The surface of toxin RelG covered by this nanobody ran from a helical region across several β-strands and their connecting loops. It mixed exposed hydrophobic side chains with basic residues on the helical side and acidic ones in and around the strands.

The target sequence: MKVYQVALERNAQKTLKKMDPQQARIIMAWIKKNLVGTDDPRRHGKGLVANHSGEWRYRIGDYRLIADIQDETITILILEIGHRRDIYK

The starting nanobody: QVQLVESGGGMVQPGGSLRLSCAASGFDFEEMIMSWVRRAPGKGPEWVSTIGQMMLLTYYADSVKGRFTISRDNAKNTLYLQMNSLKPEDTALYYCARIEFIEMSSRPLIYWGQGTQVTVSS

The predicted pose of the binder on its target:
Amino acid sequence: MKVYQVALERNAQKTLKKMDPQQARIIMAWIKKNLVGTDDPRRHGKGLVANHSGEWRYRIGDYRLIADIQDETITILILEIGHRRDIYK
Amino acid sequence: QVQLVESGGGMVQPGGSLRLSCAASGFDFEEMIMSWVRRAPGKGPEWVSTIGQMMLLTYYADSVKGRFTISRDNAKNTLYLQMNSLKPEDTALYYCARIEFIEMSSRPLIYWGQGTQVTVSS
Repeated sequence: MKVYQVALERNAQKTLKKMDPQQARIIMAWIKKNLVGTDDPRRHGKGLVANHSGEWRYRIGDYRLIADIQDETITILILEIGHRRDIYK
Repeated sequence: QVQLVESGGGMVQPGGSLRLSCAASGFDFEEMIMSWVRRAPGKGPEWVSTIGQMMLLTYYADSVKGRFTISRDNAKNTLYLQMNSLKPEDTALYYCARIEFIEMSSRPLIYWGQGTQVTVSS
């Protein structure tokens, strides 16, 4: 049975520390509910490439999480967190 | 430079308790996932427990669940392992480890301390 852990890359951590605290709590709660301990890290969100080898995106309201799902270490590495209008400008 | 210094090991009887500490320096401690790993005599390394970053999520090997508690004090740059109800099979050299996951890599970077010896015998 594979259960994934979540790791935050440095930039994602800085973003959570700088954003509105209430919004950060919403995002962290979503991660805890949907990603931590999951056996299916791709149940939510959408991949950029069909073979699941690229970046994965999760949607939390107006915010997006960019992740690298590392199946070999059973880890979802959150690379970036941002408002949808900022994350792809 | 990264430094991890474990302490708090010793000899205890079965059923006893110990608290291990790991003093960290040379990096932003609060940003890193931290783990305890042990190496028993004649065996390879065995993962014991991991504590996460700002969400402080904790994970345990089945062999230690309910008996061991991992914690961290980011203000003191210190990782802890509270070990209760110790058994002879817990005898090992216990290492503090810093885990860094790298984008597009199948292997994390792991930095180790020198370890602290825990011996559980009657």

Numbering is sequential along each chain, not by an antibody scheme. All structures were computed, and every effect on binding was judged from a model's assessment of the interface rather than measured.

At the start, the binder's CDR1 set acidic side chains against target R10 and K17. CDR2 covered a largely hydrophobic patch including target L8, L16, M28 and V36, while CDR3 lay across the strands around target D68, L77 and L79. Each round began from the best design so far.

The first round tried S106F in CDR3, where the serine had rested against target E72 and hydrogen-bonded to it. The mutation was predicted to be very harmful and was dropped. The variant could not be placed reliably on the target, so its contacts were unknown; perhaps a phenyl ring was too bulky for this spot.

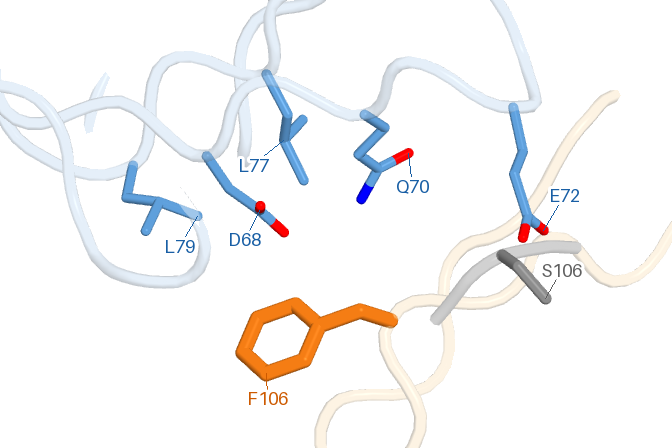
S106F laid onto the earlier pose near target Q70 and E72, with the old side chain gray, the new one orange and target residues blue. Dashes in these pictures mark polar contacts in a single prediction; some don't hold up in repeat predictions, and the text doesn't count them.

Round two made L57Y in CDR2, replacing a leucine that lay against target K32 and V36. This variant far outperformed the start in silico and became the best design so far. The tyrosine contacted target Q5, V6 and V36 and hydrogen-bonded to the V6 backbone. Nearby, binder M54 reached target M28, binder L56 reached target I31, and binder Y59 bonded to the backbone of target Y4. A ring that could both cover the strand and bond to it probably seated the whole loop better.

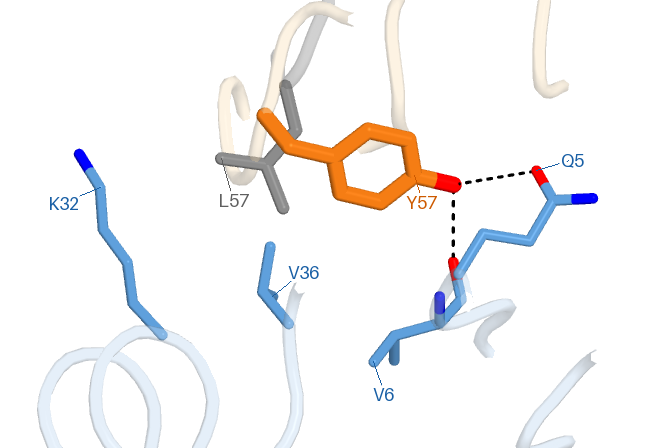
L57Y among target Q5, V6, K32 and V36.

Next came I102N, at a CDR3 isoleucine that made a backbone hydrogen bond with target Q70. It underperformed badly in silico. The asparagine had no lasting contact, binder F101 left target T73, and binder M104 lost its backbone bond with target D68. The isoleucine may have held the loop in a shape that supported those contacts.

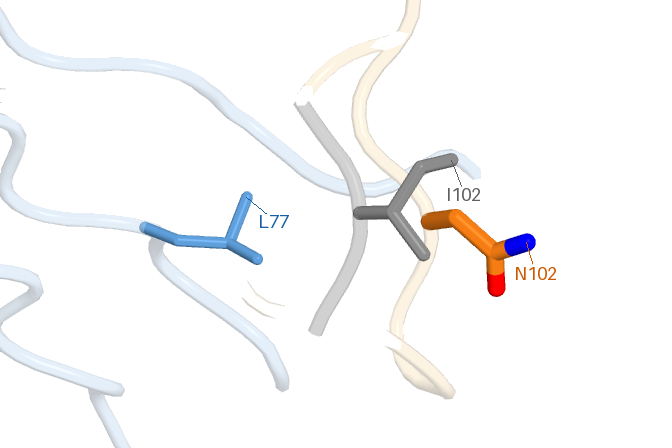
I102N beside target L77.

In round four, E103D shortened a CDR3 glutamate that leaned on target L79, close to the like charge of target E55. The change was predicted to be harmful. The aspartate still touched L79 but now sat near target D68, and binder Y59 lost its bond to target Y4. Shortening the acid apparently just moved the repulsion to another carboxylate.

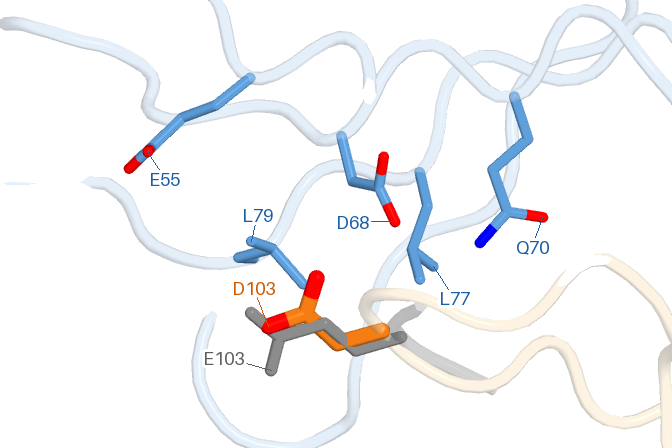
E103D with target E55, D68 and L79.

R107N then altered a CDR3 arginine that only grazed target T73. The prediction was that this would be very harmful, and no dependable placement of the variant emerged. So faint a contact did not explain the loss, although the arginine might have supported the loop or offset the acidity nearby.

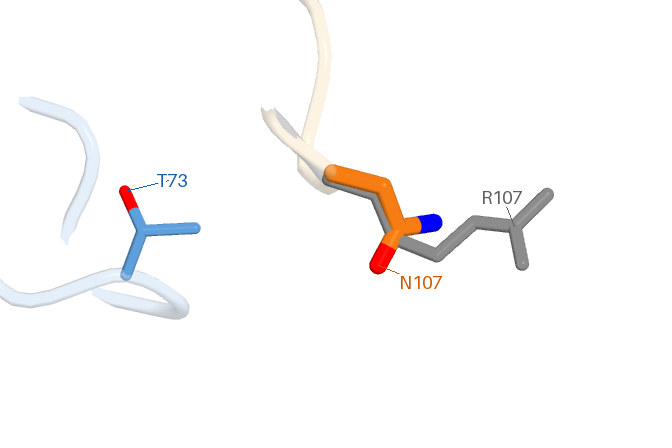
R107N next to target T73.

Round six turned to CDR1 with E31R. The glutamate had contacted target R10 and Q13, forming a salt bridge with the former and a backbone hydrogen bond with the latter. In silico, the variant underperformed. Arginine preserved the packing and the backbone bond, so the likely cost was exchanging a salt bridge for neighboring positive charges.

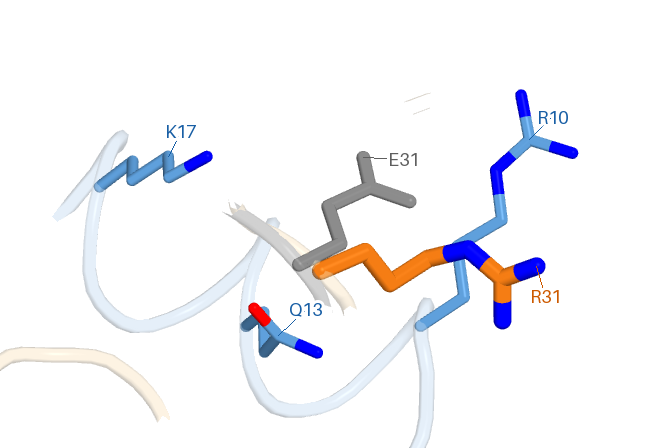
E31R near target R10, Q13 and K17.

The seventh round tested F101T, at a CDR3 phenylalanine spread over target Q5, A7, T73, T75 and L77. It was predicted to be strongly harmful. Threonine merely brushed target L8 and L77, binder Y59 lost its contacts with target Y4 and Q5, and binder I102 lost its bond with target Q70. A small polar side chain presumably could not cover the face of the strands, and its neighbors loosened with it.

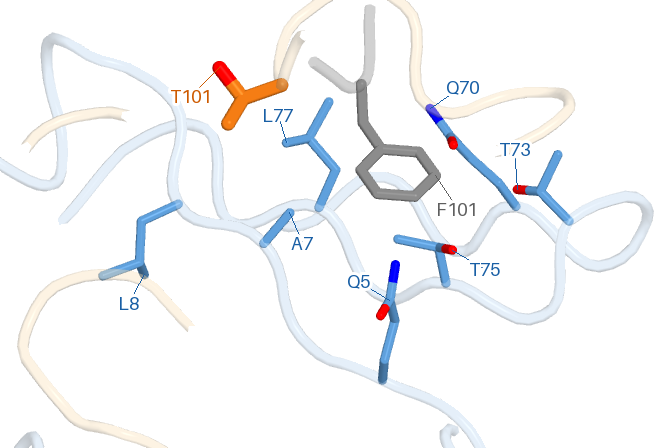
F101T with target Q5, A7, T73, T75 and L77.

Round eight used I102W, replacing the isoleucine that had the backbone bond with target Q70. This variant underperformed by a wide margin in silico. The bond survived, but contacts disappeared between binder Y59 and target Y4, binder F101 and target T73, and binder S106 and target E72. With both asparagine and tryptophan faring poorly, the position seemed to suit a moderately sized aliphatic residue.

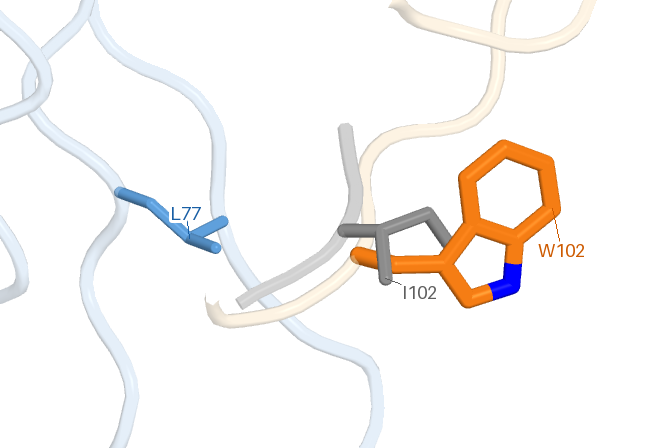
I102W alongside target L77.

In round nine, E103R reversed the charge of the glutamate lying on target L79 near target E55. The mutation was predicted to be helpful and was carried forward with L57Y. Arginine kept the L79 contact and formed a salt bridge with E55. Replacing repulsion with attraction probably outweighed the packing lost between binder Q53 and target Q13 and between binder F101 and target T73.

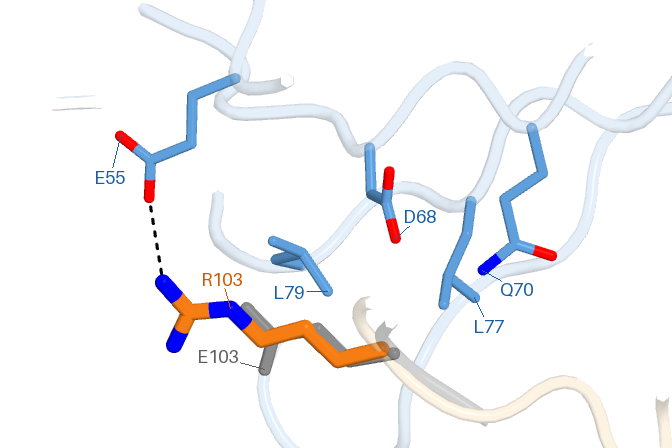
E103R among target E55, D68 and L79.

M55D followed, at a CDR2 methionine that by then only skimmed target K32. It was predicted to be harmless but offered no advantage, so methionine stayed. The aspartate made a backbone hydrogen bond with K32, and binder Q53 regained target Q13. Tolerance of such different chemistry suggested that this side chain contributed little.

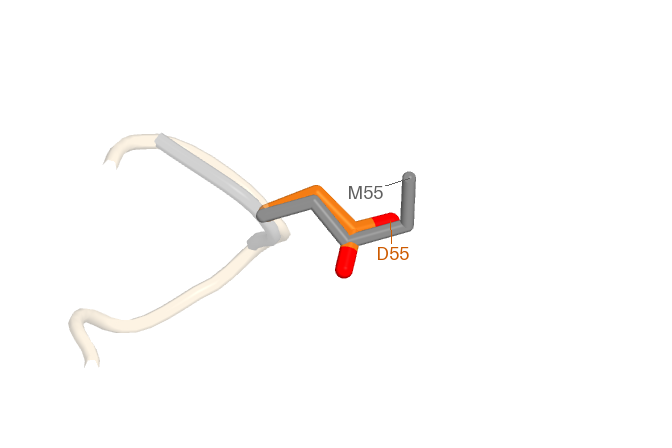
M55D, with no target residue close enough to be drawn.

Round eleven removed a CDR3 side chain with M104G; the methionine's contact had been a backbone hydrogen bond with target D68. The variant performed about as well as the best design so far in silico and was not adopted. Glycine made the same bond, which likely explained why the side chain was dispensable.

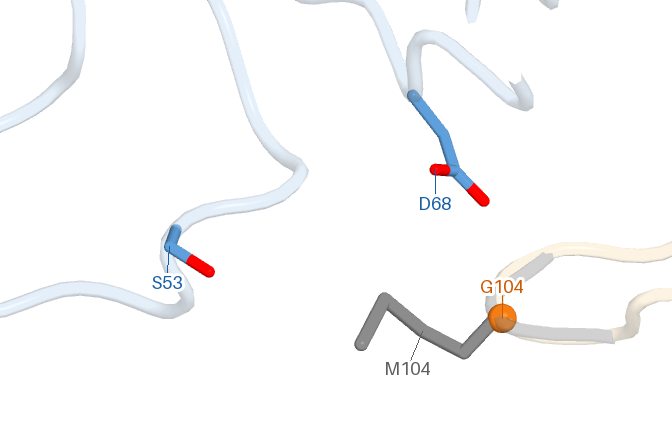
M104G near target S53 and D68.

Round twelve combined M32Y+M104G, pairing a CDR1 methionine that had no persistent target contact with the one bonded to target D68. The pair outperformed the best design so far in silico, and both mutations were kept. Binder G104 retained the backbone bond, and Y32 likewise found no steady partner. Binder Q53 and F101 recovered target Q13 and T73 respectively, while binder D28 lost its salt bridge with target R10 and binder E31 stopped packing against target Q13. Since M104G alone had been neutral, the gain pointed to M32Y, by itself or together with the glycine. The contacts gave no clear reason, though an indirect effect on loop positioning was possible.

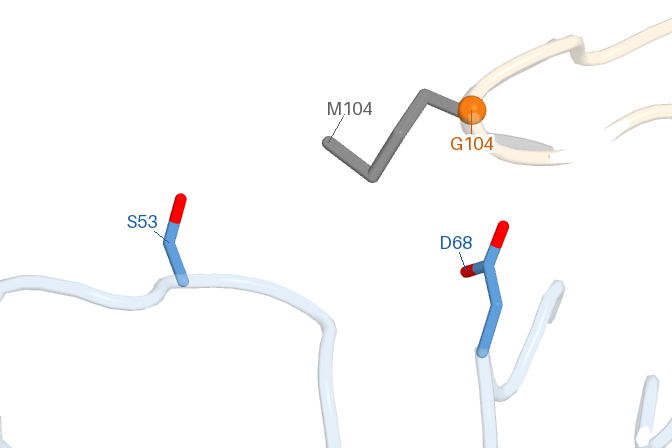
The M104G mutation of M32Y+M104G, with target S53 and D68.

S106P next replaced the serine that touched and hydrogen-bonded to target E72. Predicted to be harmless, it left the best design so far unchanged. Proline made only glancing contact with target E72 and T73, and binder Q53 slipped off target Q13. The serine's hydrogen bond thus looked expendable, making bulk the likelier problem with the earlier phenylalanine.

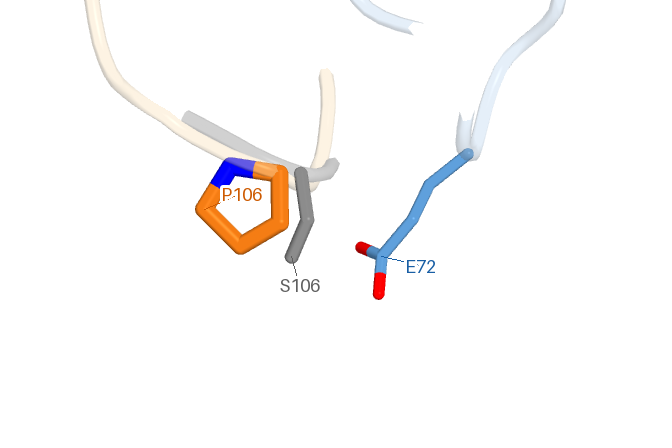
S106P beside target E72.

Round fourteen tried R103Y, at the arginine that bridged to target E55 and lay against target L79. The designs ran about level in silico, and arginine was retained. Tyrosine hydrogen-bonded to E55 and packed against target D68 and L79. A positive charge therefore seemed optional, provided the side chain was not acidic and could offer E55 a polar partner.

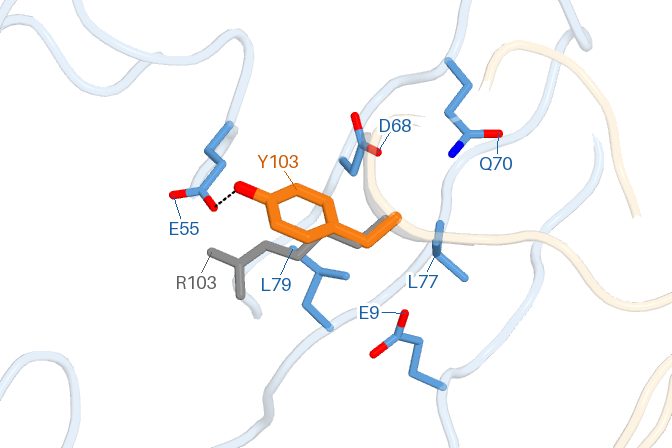
R103Y with target E55, D68, Q70 and L79.

With E31W, round fifteen replaced the glutamate that packed and formed a salt bridge with target R10 while making a backbone bond with target Q13. This was predicted to be harmful. Tryptophan kept the backbone bond and touched target R10, Q13 and K14. As with arginine here, packing apparently could not compensate for the missing salt bridge.

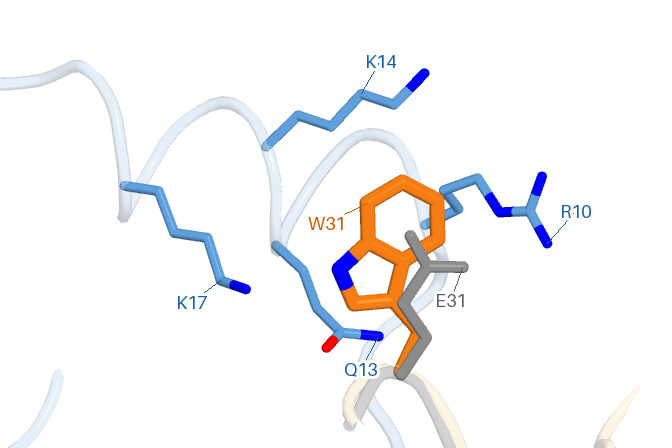
E31W among target R10, Q13, K14 and K17.

Round sixteen made L56I+F101N. The CDR2 leucine had contacted target M28 and I31, and the phenylalanine had covered target Q5, A7, T73, T75 and L77. The combination severely underperformed in silico. Isoleucine held only M28, and asparagine only A7 and L77. The earlier F101T result made loss of the ring a plausible cause, but neither mutation was tested alone.

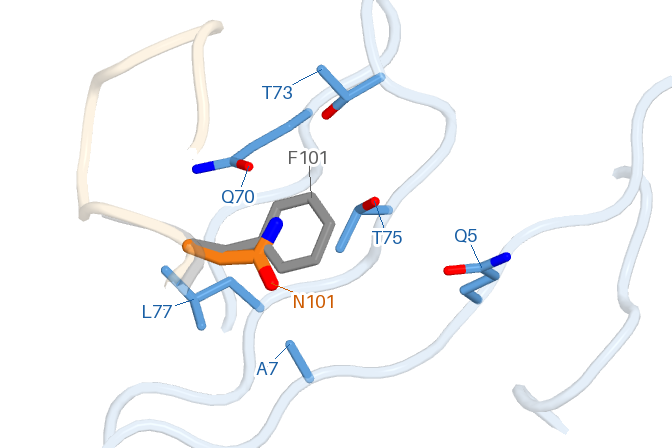
The F101N mutation of L56I+F101N, with target Q5, A7, T75 and L77.

Q53Y+M55K changed CDR2 in round seventeen. The glutamine had lain against target L8 and Q13 and hydrogen-bonded to the L8 backbone, whereas the methionine scarcely reached target K32. Together the mutations were predicted to be very harmful, and the variant had no trustworthy position on the target. Tyrosine may have disrupted the glutamine's fit, or lysine may have been repelled by K32; their effects could not be separated.

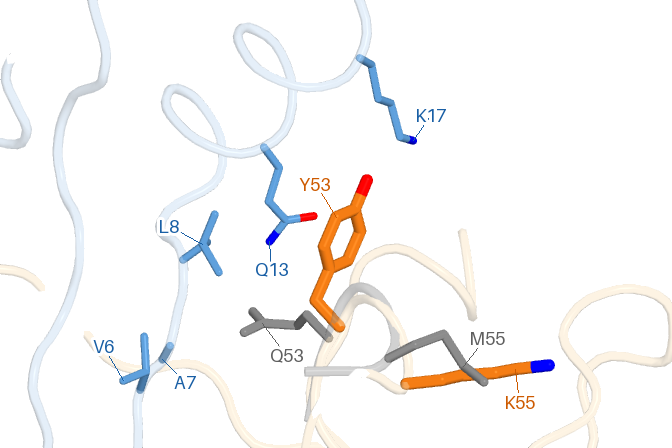
Q53Y+M55K with target V6, A7, L8, Q13 and K17.

The best design overall carried M32Y+L57Y+E103R+M104G. It far outperformed the start in silico, and its interface was predicted with confidence.

Its sequence: QVQLVESGGGMVQPGGSLRLSCAASGFDFEEYIMSWVRRAPGKGPEWVSTIGQMMLYTYYADSVKGRFTISRDNAKNTLYLQMNSLKPEDTALYYCARIEFIRGSSRPLIYWGQGTQVTVSS

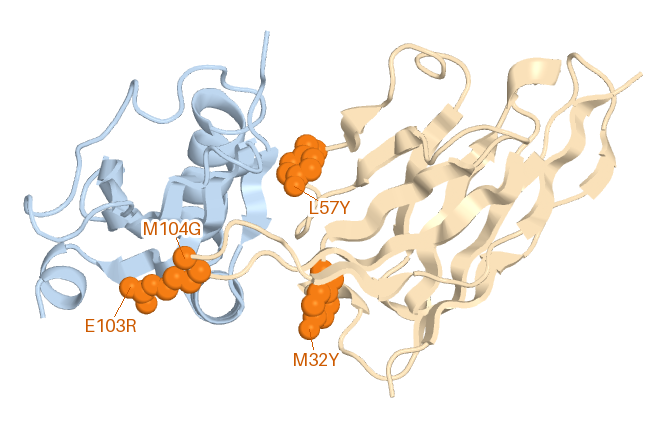
The whole final complex, with the target pale blue, the binder pale orange and side chains that differ from the start as orange spheres.

Against this face of RelG, the predictions favored aromatic residues over the strands: tyrosine at binder position 57, bonded to the backbone of target V6, and phenylalanine at binder position 101, covering target A7, T75 and L77. They also favored respecting local charge, with glutamate at binder position 31 facing target R10, and arginine or tyrosine at binder position 103 facing target E55. In the best model, binder M54 and L56 supplied hydrophobic contact with the helices, while binder Q53 and Y59 hydrogen-bonded to the target backbone.

Within the binder, the predictions also preferred I102, R107 and, alongside G104, Y32, despite their sparse side-chain contact with the target. Positions 55 and 104 tolerated the single substitutions tried, and 106 accepted compact serine or proline. The choices to avoid, by these predictions, were an acid at 103, loss of the acid at 31, a small polar residue at 101, asparagine at 102 or 107, a bulky aromatic at 102 or 106, and the pairing Q53Y+M55K.